# Editing an antibody against a DNA methylase domain-containing protein

A loop proline stands out in this site: in the starting model, side chains from both antibody chains converge on its ring. It belongs to the target, a DNA methylase adenine-specific domain-containing protein, of which this sequence may be a single domain.

Target: MKRDFALIKPNAETGEHEVMTITLFDNPTEADMAARAIYGATAYAKESSQYDVQLPAIVKEGTFYNYKMKELRGEDGKLSFVRVGETPAEYIPTPAEQIAELKKRNEELEEVLDQLVLKSLGGA

Starting antibody Fv: VH: QVQLVESGGGVVQPGRSLRLSCAASGFTLSIYEMHWVRQAPGKGLEWVAIIWFNEILIYYADSVKGRFTISRDNSKNTLHLQMNSLRAEDTAIYYCAREGSIDFSSMKNGEKPVWGQGTTVTVSS VL: QSVLTQPPSVSEAPRQRVTISCSGSSSNSRRVTVNWYQQFPGKAPKLLIYYSFPRLSGVSDRFSGSKSGTSASLAISGLQSEDEAYYYCAASRNSGSYMVFGGGTKLTVL

Predicted complex (target, then binder):
Amino acid sequence: MKRDFALIKPNAETGEHEVMTITLFDNPTEADMAARAIYGATAYAKESSQYDVQLPAIVKEGTFYNYKMKELRGEDGKLSFVRVGETPAEYIPTPAEQIAELKKRNEELEEVLDQLVLKSLGGA
Amino acid sequence: QVQLVESGGGVVQPGRSLRLSCAASGFTLSIYEMHWVRQAPGKGLEWVAIIWFNEILIYYADSVKGRFTISRDNSKNTLHLQMNSLRAEDTAIYYCAREGSIDFSSMKNGEKPVWGQGTTVTVSS
Amino acid sequence: QSVLTQPPSVSEAPRQRVTISCSGSSSNSRRVTVNWYQQFPGKAPKLLIYYSFPRLSGVSDRFSGSKSGTSASLAISGLQSEDEAYYYCAASRNSGSYMVFGGGTKLTVL
Repeated sequence: MKRDFALIKPNAETGEHEVMTITLFDNPTEADMAARAIYGATAYAKESSQYDVQLPAIVKEGTFYNYKMKELRGEDGKLSFVRVGETPAEYIPTPAEQIAELKKRNEELEEVLDQLVLKSLGGA
Repeated sequence: QVQLVESGGGVVQPGRSLRLSCAASGFTLSIYEMHWVRQAPGKGLEWVAIIWFNEILIYYADSVKGRFTISRDNSKNTLHLQMNSLRAEDTAIYYCAREGSIDFSSMKNGEKPVWGQGTTVTVSS
Repeated sequence: QSVLTQPPSVSEAPRQRVTISCSGSSSNSRRVTVNWYQQFPGKAPKLLIYYSFPRLSGVSDRFSGSKSGTSASLAISGLQSEDEAYYYCAASRNSGSYMVFGGGTKLTVL
């Protein structure tokens, strides 16, 4: 089953690891080879299937960040987009992870309910 | 100037084959993502296929998978679409398109997407 | 089917503003970029907005794109009769197709 991979190129001038594109590969090795073949020897791939990566984006300290853009009026009076920062790409849990989290929360809720029942019986 | 010119369209019967060509000028095809996109009469745009940089990555729309083959000839700077087992629903104008790039330093200076004028394929008995 | 939903048509008076929506609501699929194309009858599509943000050189500043989550919009202000055309959004998705187009929106200038 193919998964989404970001192909990443370090920018030598800024030091930023720029996400050049996102597309499907069978495995990480195939994705890495494609990244280097397309963008050069310093390029690499990072699986992005569980992150809401929105181009333009970067990888910083192993984490995807999406640019935060603002439309501003320039000195010439024309509107342009300016980068004002970046925000971490939101994590997207797998269905299995969502099920596991719901089971954990259900167990915690049952514990809270048990404690409330015990408290009611003791106070009653 | 950057230009894409499609050719090879025509009228064919169902079940037959046709080969489209897209000649590129002003840039080197082999270093870009190249697409075929089609538009049936009175309908919207439908993506058909992509061939990426030096044929590392090739994908097809489900509607054409197994019947169409995208390829390119770097020596002639041309993109091709081999269309086999043609069906009436393949009737459309076929465009070739070059994907653009992002220039993070200015966001405005990247190389722009380019589309050809299209070539018409009609599949009818 | 298309995973990008656009209204089939919109109309507005000259000099007014219109917004064309593009929604990825057919699944929880992720979109990487959103481009906008203008198409006049009998002509090839023309790219207006690339990667949801910058306008291309030669595109009027009356056109602007925006994106929020799985939704994108094209806004056209100061409507003129020459804006009457079909408008398509296009985005990548992670379900086995590299690119998908919206169904298109016919803009009529009243």

Every structure and binding outcome here is a computed prediction, and nothing has been measured. Numbering runs sequentially along each chain, without an antibody scheme.

The proline, target P56, meets heavy-chain F104 and M107 and light-chain F53. Elsewhere, heavy-chain W52, F53, L57 and Y59 cover the target's T21–F25 strand and helical A37 and I38. Each variant is compared with the parent, the best design so far.

## Heavy-chain E33N and S106T, light-chain P54F

With heavy-chain E33->N/S106->T and light-chain P54->F, predicted affinity increases, and all three edits carry forward. In CDR-L2, the proline only grazes target F81, whereas phenylalanine lies against P56, M69 and F81. A broad nonpolar ring plausibly suits this hydrophobic patch, although neighbouring light-chain F53 gives up target P56. Neither new heavy-chain residue makes a lasting contact, but their contribution cannot be excluded.

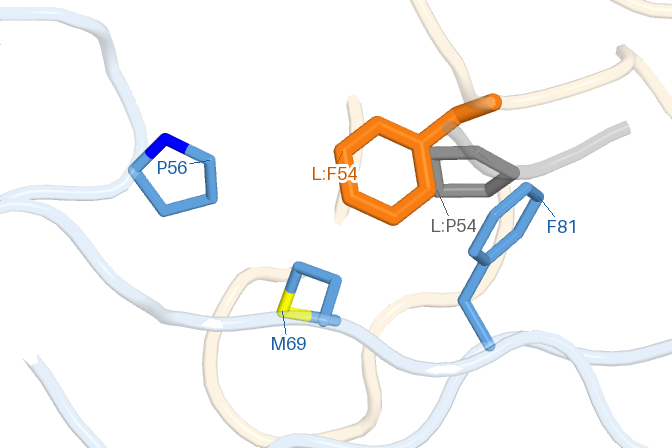
Light-chain P54->F, with the old side chain gray, the new one orange, and target P56, M69 and F81 blue. Here and below, any dashes link polar atoms that lie close in one sampled model; a bond that most other predictions lack is treated as absent in the text.

## Heavy-chain L57->I, light-chain S95->F

Heavy-chain L57->I with light-chain S95->F is predicted to be tolerated, without gain, so the parent stays. Isoleucine, similar to leucine in size and hydrophobicity, keeps the contacts with target F25 and I38. Light-chain F95 adds a backbone hydrogen bond to target T21, but the antibody shifts and loses some packing on target P56, Y67 and F81. Gains and losses may cancel.

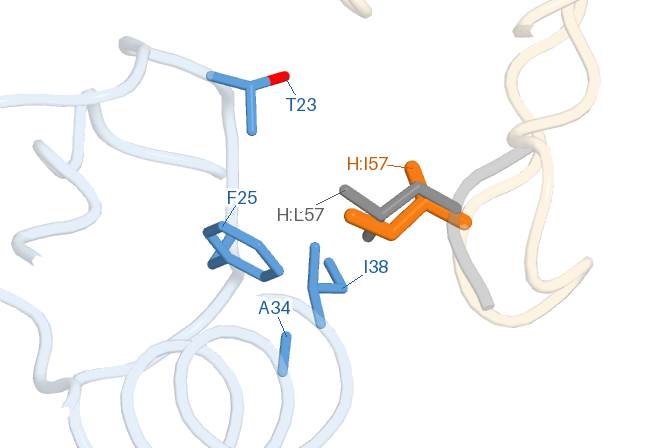
Heavy-chain L57->I beside target T23, F25, A34 and I38.

## Heavy-chain I56->D, light-chain R30->H

The modelled interaction gets much weaker with heavy-chain I56->D and light-chain R30->H, and both are dropped. In the parent, the isoleucine rests on target A37 and the arginine on target I92. The variant cannot be placed reliably, so explanations are tentative: a carboxylate is a poor partner for alanine's methyl group, and histidine lacks arginine's reach.

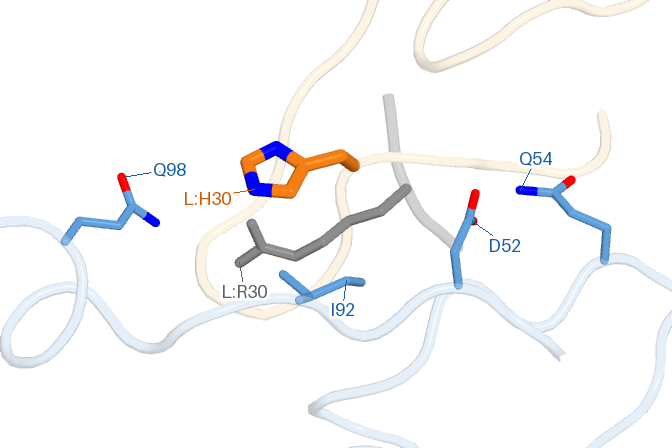
Light-chain R30->H, overlaid on the parent's pose, near target D52, Q54, I92 and Q98.

## Light-chain F54->R/R93->N

Light-chain F54->R/R93->N is predicted to be severely damaging and is discarded. No dependable binding geometry emerges. The first edit replaces the ring on target P56, M69 and F81 with a charged group. The second removes a CDR-L3 arginine that forms a salt bridge with target D4 and a hydrogen bond to the I22 backbone. Either loss could explain the result.

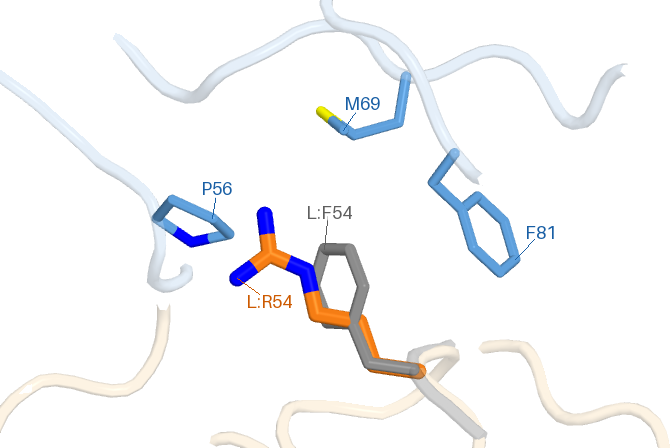
Light-chain F54->R, overlaid on the parent's pose, with target P56, M69 and F81.

## Heavy-chain I56->F/L57->G/Y59->F

Predicted affinity decreases sharply with heavy-chain I56->F/L57->G/Y59->F, so the parent stands. With the variant's placement uncertain, only the old CDR-H2 contacts offer clues. Position 56 becomes bulkier beside target A37, glycine deletes the side chain covering target F25 and I38, and position 59 loses its hydroxyl where tyrosine hydrogen-bonds to target T23 and the L24 backbone.

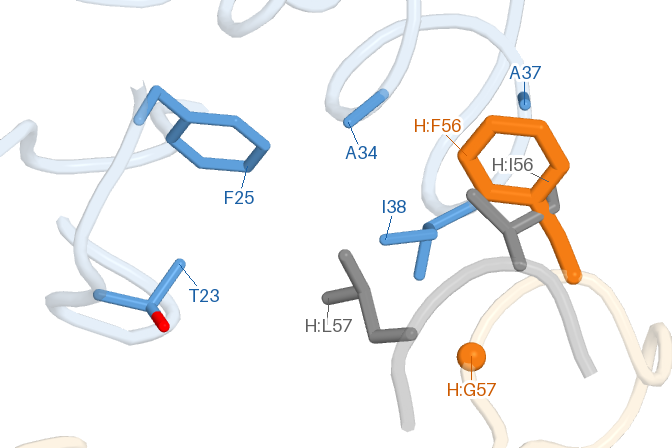
Heavy-chain I56->F/L57->G with target T23, F25, A34, A37 and I38.

## Heavy-chain I56->V

Heavy-chain I56->V leaves predicted affinity essentially unchanged and is not adopted. Valine touches target A34 and I38 instead of A37. A slightly smaller branched hydrophobe apparently serves this helix equally well.

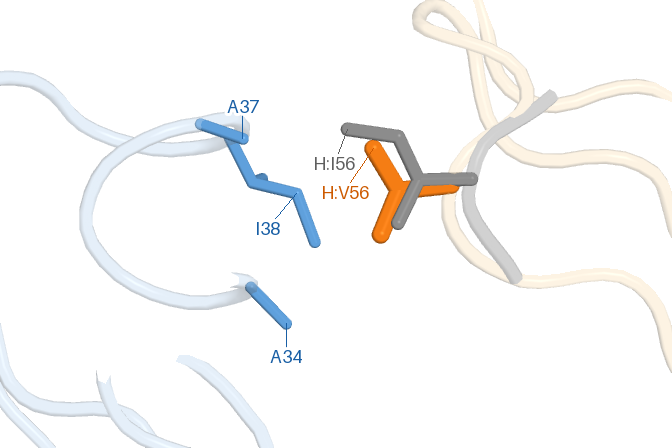
Heavy-chain I56->V against target A34, A37 and I38.

## Heavy-chain I102->F

Heavy-chain I102->F is predicted to be advantageous and joins the parent. Neither side chain at this CDR-H3 position consistently touches the target, so the contacts do not explain the gain.

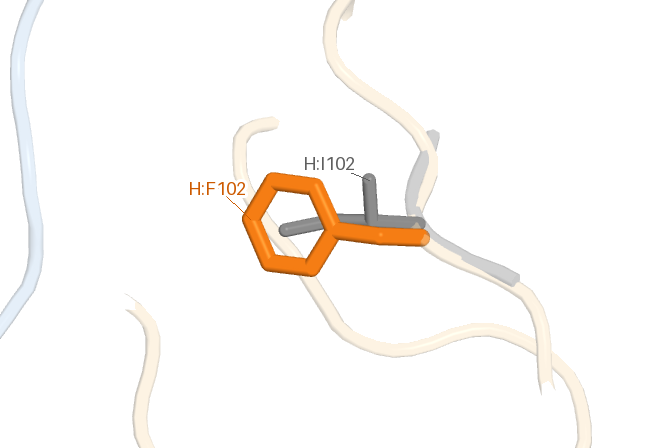
Heavy-chain I102->F, with no target residue near enough to draw.

## Light-chain Y98->I

With light-chain Y98->I, the modelled interaction holds level, and the parent keeps tyrosine. That ring only brushes target T23 and L24. Isoleucine settles against L24, but light-chain R93 loses its packing on target T23, perhaps an even trade.

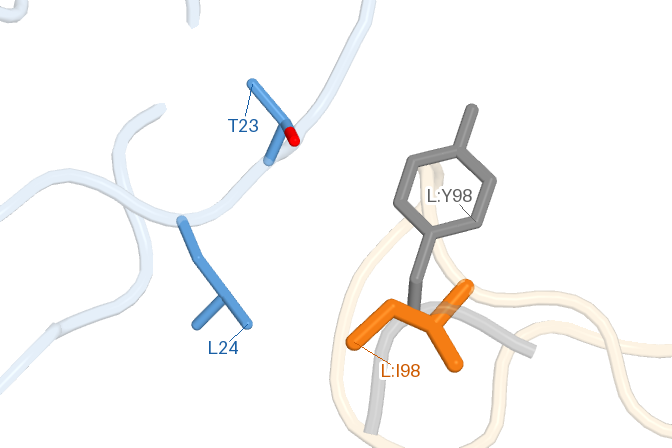
Light-chain Y98->I next to target T23 and L24.

## Heavy-chain Y59->F, light-chain Y51->N

Combining heavy-chain Y59->F with light-chain Y51->N decreases predicted affinity, and neither is kept. Phenylalanine cannot make tyrosine's hydrogen bonds to target T23 and the L24 backbone, and it scarcely reaches either residue. The smaller, polar asparagine likewise loses most of the contact with target L55. Both changes plausibly cost something, but their shares are unknown.

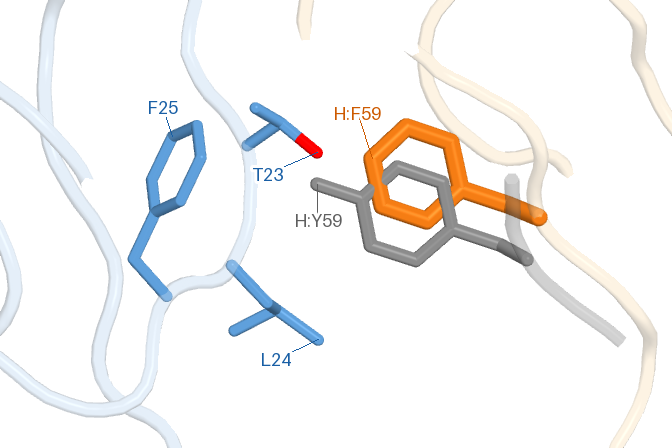
Heavy-chain Y59->F along target T23, L24 and F25.

## Heavy-chain Y59->S, light-chain R93->Y/G96->S

Heavy-chain Y59->S with light-chain R93->Y/G96->S makes the modelled interaction far weaker, and the variant is set aside. Heavy-chain S59 and light-chain Y93 both disengage, giving up hydrogen bonds along target I22–L24, while light-chain S96 only skims the strand. The antibody shifts, and heavy-chain L57 leaves target F25 and I38. The lost hydrogen bonds may have been holding that neighbouring packing in place.

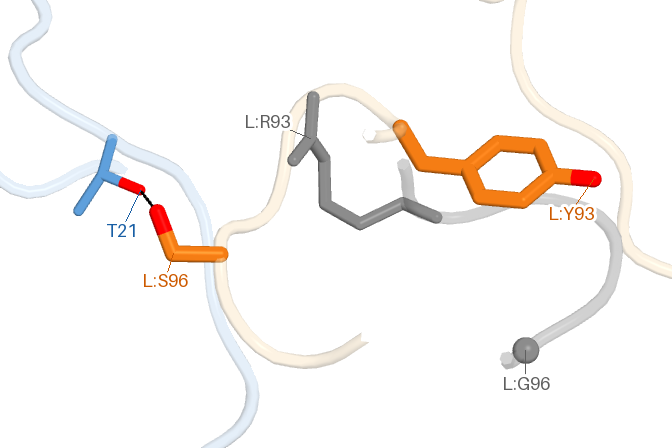
Light-chain R93->Y/G96->S near target T21, with the parent overlaid on the new pose.

## Heavy-chain I56->L/Y59->V

A large decrease in predicted affinity follows heavy-chain I56->L/Y59->V, so the parent remains. Leucine still reaches the target helix, at A34, but valine loses hold of the strand. Again the antibody moves and heavy-chain L57 loses its partners, despite new packing by heavy-chain W52 and F53. The repeated pattern points toward the missing tyrosine, although no variant changes it alone.

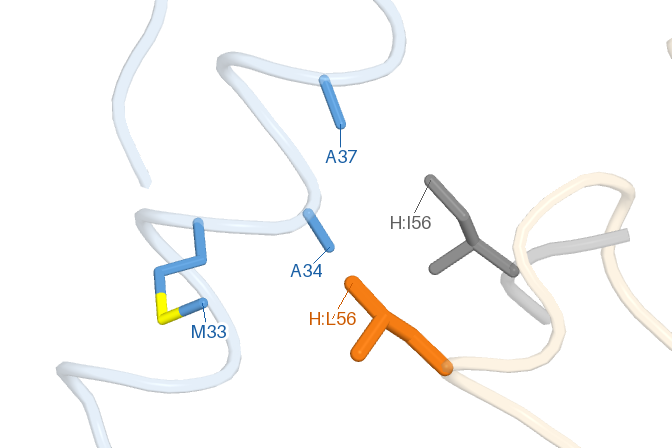
Heavy-chain I56->L beside target M33, A34 and A37.

## Heavy-chain S105->Q, light-chain S52->N

The modelled interaction gets stronger with heavy-chain S105->Q and light-chain S52->N, and this variant becomes the parent. Neither serine has a stable target contact. Glutamine now hydrogen-bonds to target E18 and asparagine to target Q54, suggesting that longer amides span gaps that serine cannot. The light-chain V32 backbone also bonds to target Q54, and light-chain R31 gains packing against target D4 and S49. The gain belongs to the two edits together.

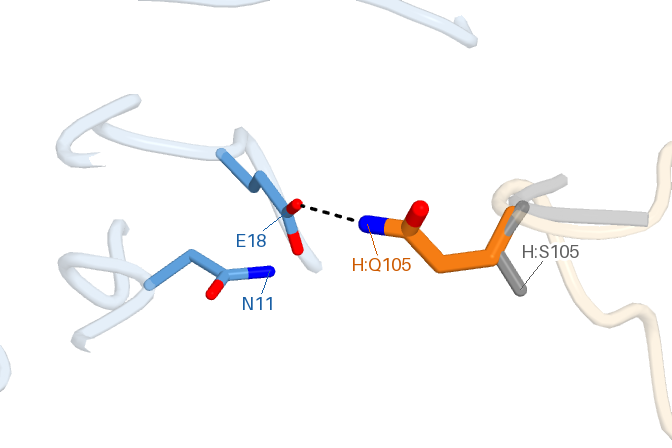
Heavy-chain S105->Q with target N11 and E18.

## Heavy-chain W52->F

Heavy-chain W52->F is predicted to be damaging and is rejected. Tryptophan lies across target T21 on the strand and I38 on the helix, while phenylalanine makes only glancing contact with these and Y39. Aromatic character alone seems insufficient, and the larger indole probably fills the space better.

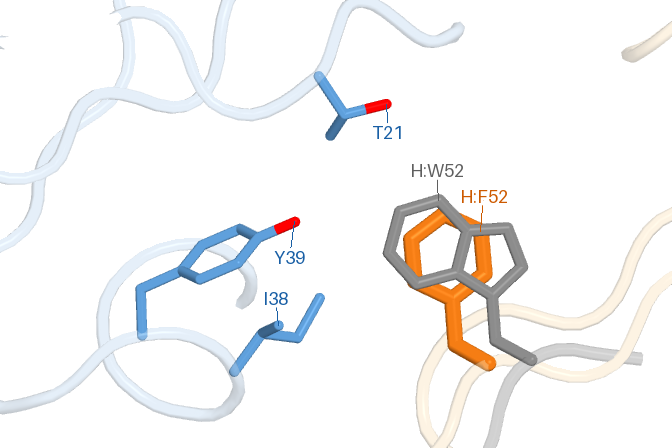
Heavy-chain W52->F among target T21, I38 and Y39.

## Heavy-chain F53->P/I56->V/M107->A

For heavy-chain F53->P/I56->V/M107->A, predicted affinity decreases steeply, leaving the parent in place. Proline retains little contact with target I38, and alanine forfeits methionine's packing on target P56 and M69. Heavy-chain F102 now reaches target P56, evidently without compensating. Since the valine edit alone is tolerated in an earlier parent, the other two are the likelier causes.

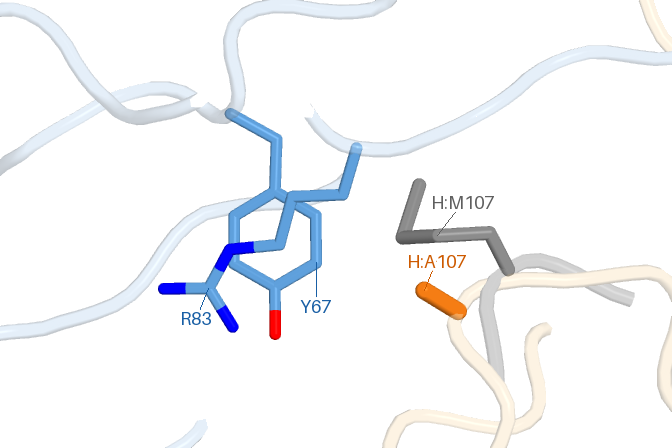
Heavy-chain M107->A near target Y67 and R83, with the parent overlaid on the new pose.

## Heavy-chain M107->A, light-chain R31->K

Pairing heavy-chain M107->A with light-chain R31->K weakens the modelled interaction, and neither carries forward. Alanine again falls short of target P56 and M69. In CDR-L1, lysine preserves the salt bridge to target D4 and the hydrogen bond to the S49 backbone, but lacks arginine's packing on both. Hydrogen bonds from light-chain V32 and R93 also disappear. Either edit could contribute.

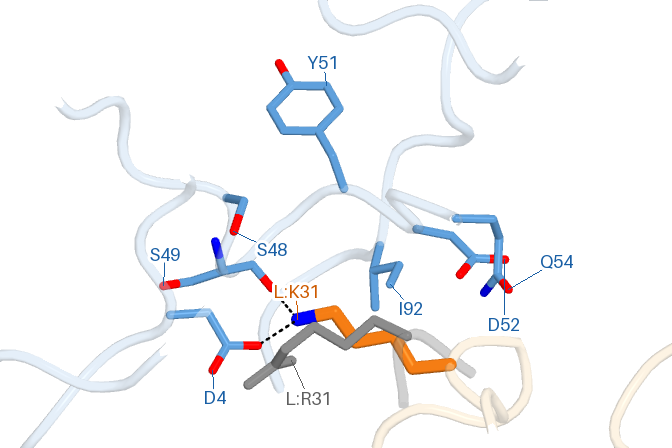
Light-chain R31->K with target residues including D4, S49 and I92.

## Heavy-chain W52->F, light-chain R31->K

Together, heavy-chain W52->F and light-chain R31->K are predicted to be highly damaging, and the parent is retained. Phenylalanine holds target I38 but loses T21. Lysine again keeps its salt bridge while shedding packing, and light-chain V32 loses its bond to target Q54. The drop exceeds that of the heavy-chain edit alone, suggesting that arginine's flat guanidinium group supplies something beyond charge here.

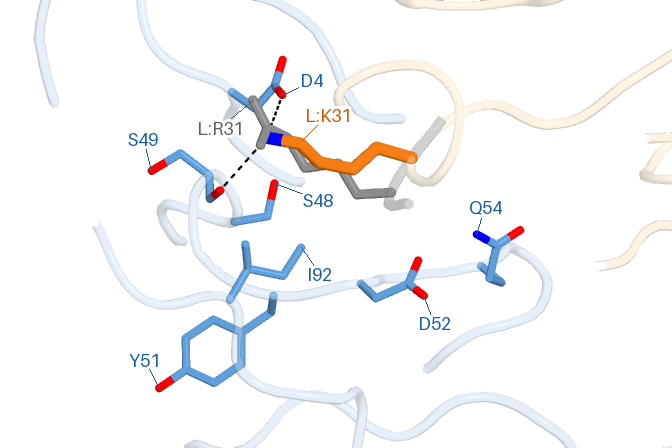
Light-chain R31->K near target D4, S49, Q54 and I92.

## The resulting design

The best design carries heavy-chain E33->N/I102->F/S105->Q/S106->T and light-chain S52->N/P54->F. Its predicted binding is much stronger than the starting antibody's, though confidence in the modelled interface is moderate.

Final Fv: VH: QVQLVESGGGVVQPGRSLRLSCAASGFTLSIYNMHWVRQAPGKGLEWVAIIWFNEILIYYADSVKGRFTISRDNSKNTLHLQMNSLRAEDTAIYYCAREGSFDFQTMKNGEKPVWGQGTTVTVSS VL: QSVLTQPPSVSEAPRQRVTISCSGSSSNSRRVTVNWYQQFPGKAPKLLIYYNFFRLSGVSDRFSGSKSGTSASLAISGLQSEDEAYYYCAASRNSGSYMVFGGGTKLTVL

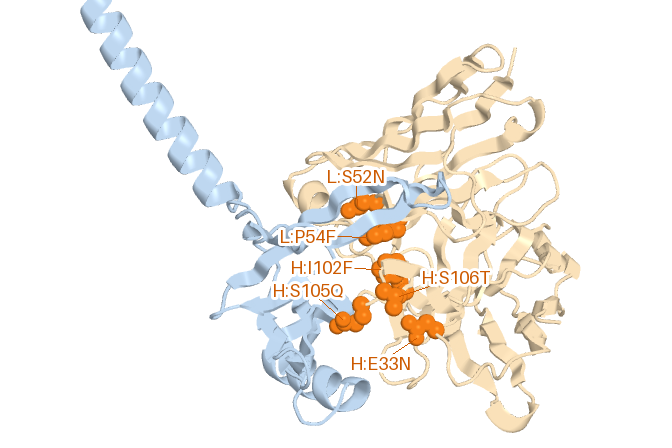
The final complex, with the target pale blue, the antibody pale orange and side chains that differ from the start as orange spheres.

## What this target wants from a binder

Along the target's strand and helix, the predictions favor tryptophan at heavy-chain 52, hydrophobes at 53, 56 and 57, and a hydrogen-bonding tyrosine at 59. Over target L55, P56, M69 and F81, they favor large, mostly nonpolar side chains: light-chain Y51, F53 and F54, with heavy-chain F104 and M107. The preferred polar partners are light-chain R31 and R93 for target D4, and amides at heavy-chain 105 and light-chain 52 for target E18 and Q54.

Much of this rests on grouped edits and modelled contacts. Within that limit, the predictions allow conservative aliphatic swaps such as heavy-chain I56->V, but argue against shrinking the main packing residues, placing charge on hydrophobic patches or giving up hydrogen bonds to the strand.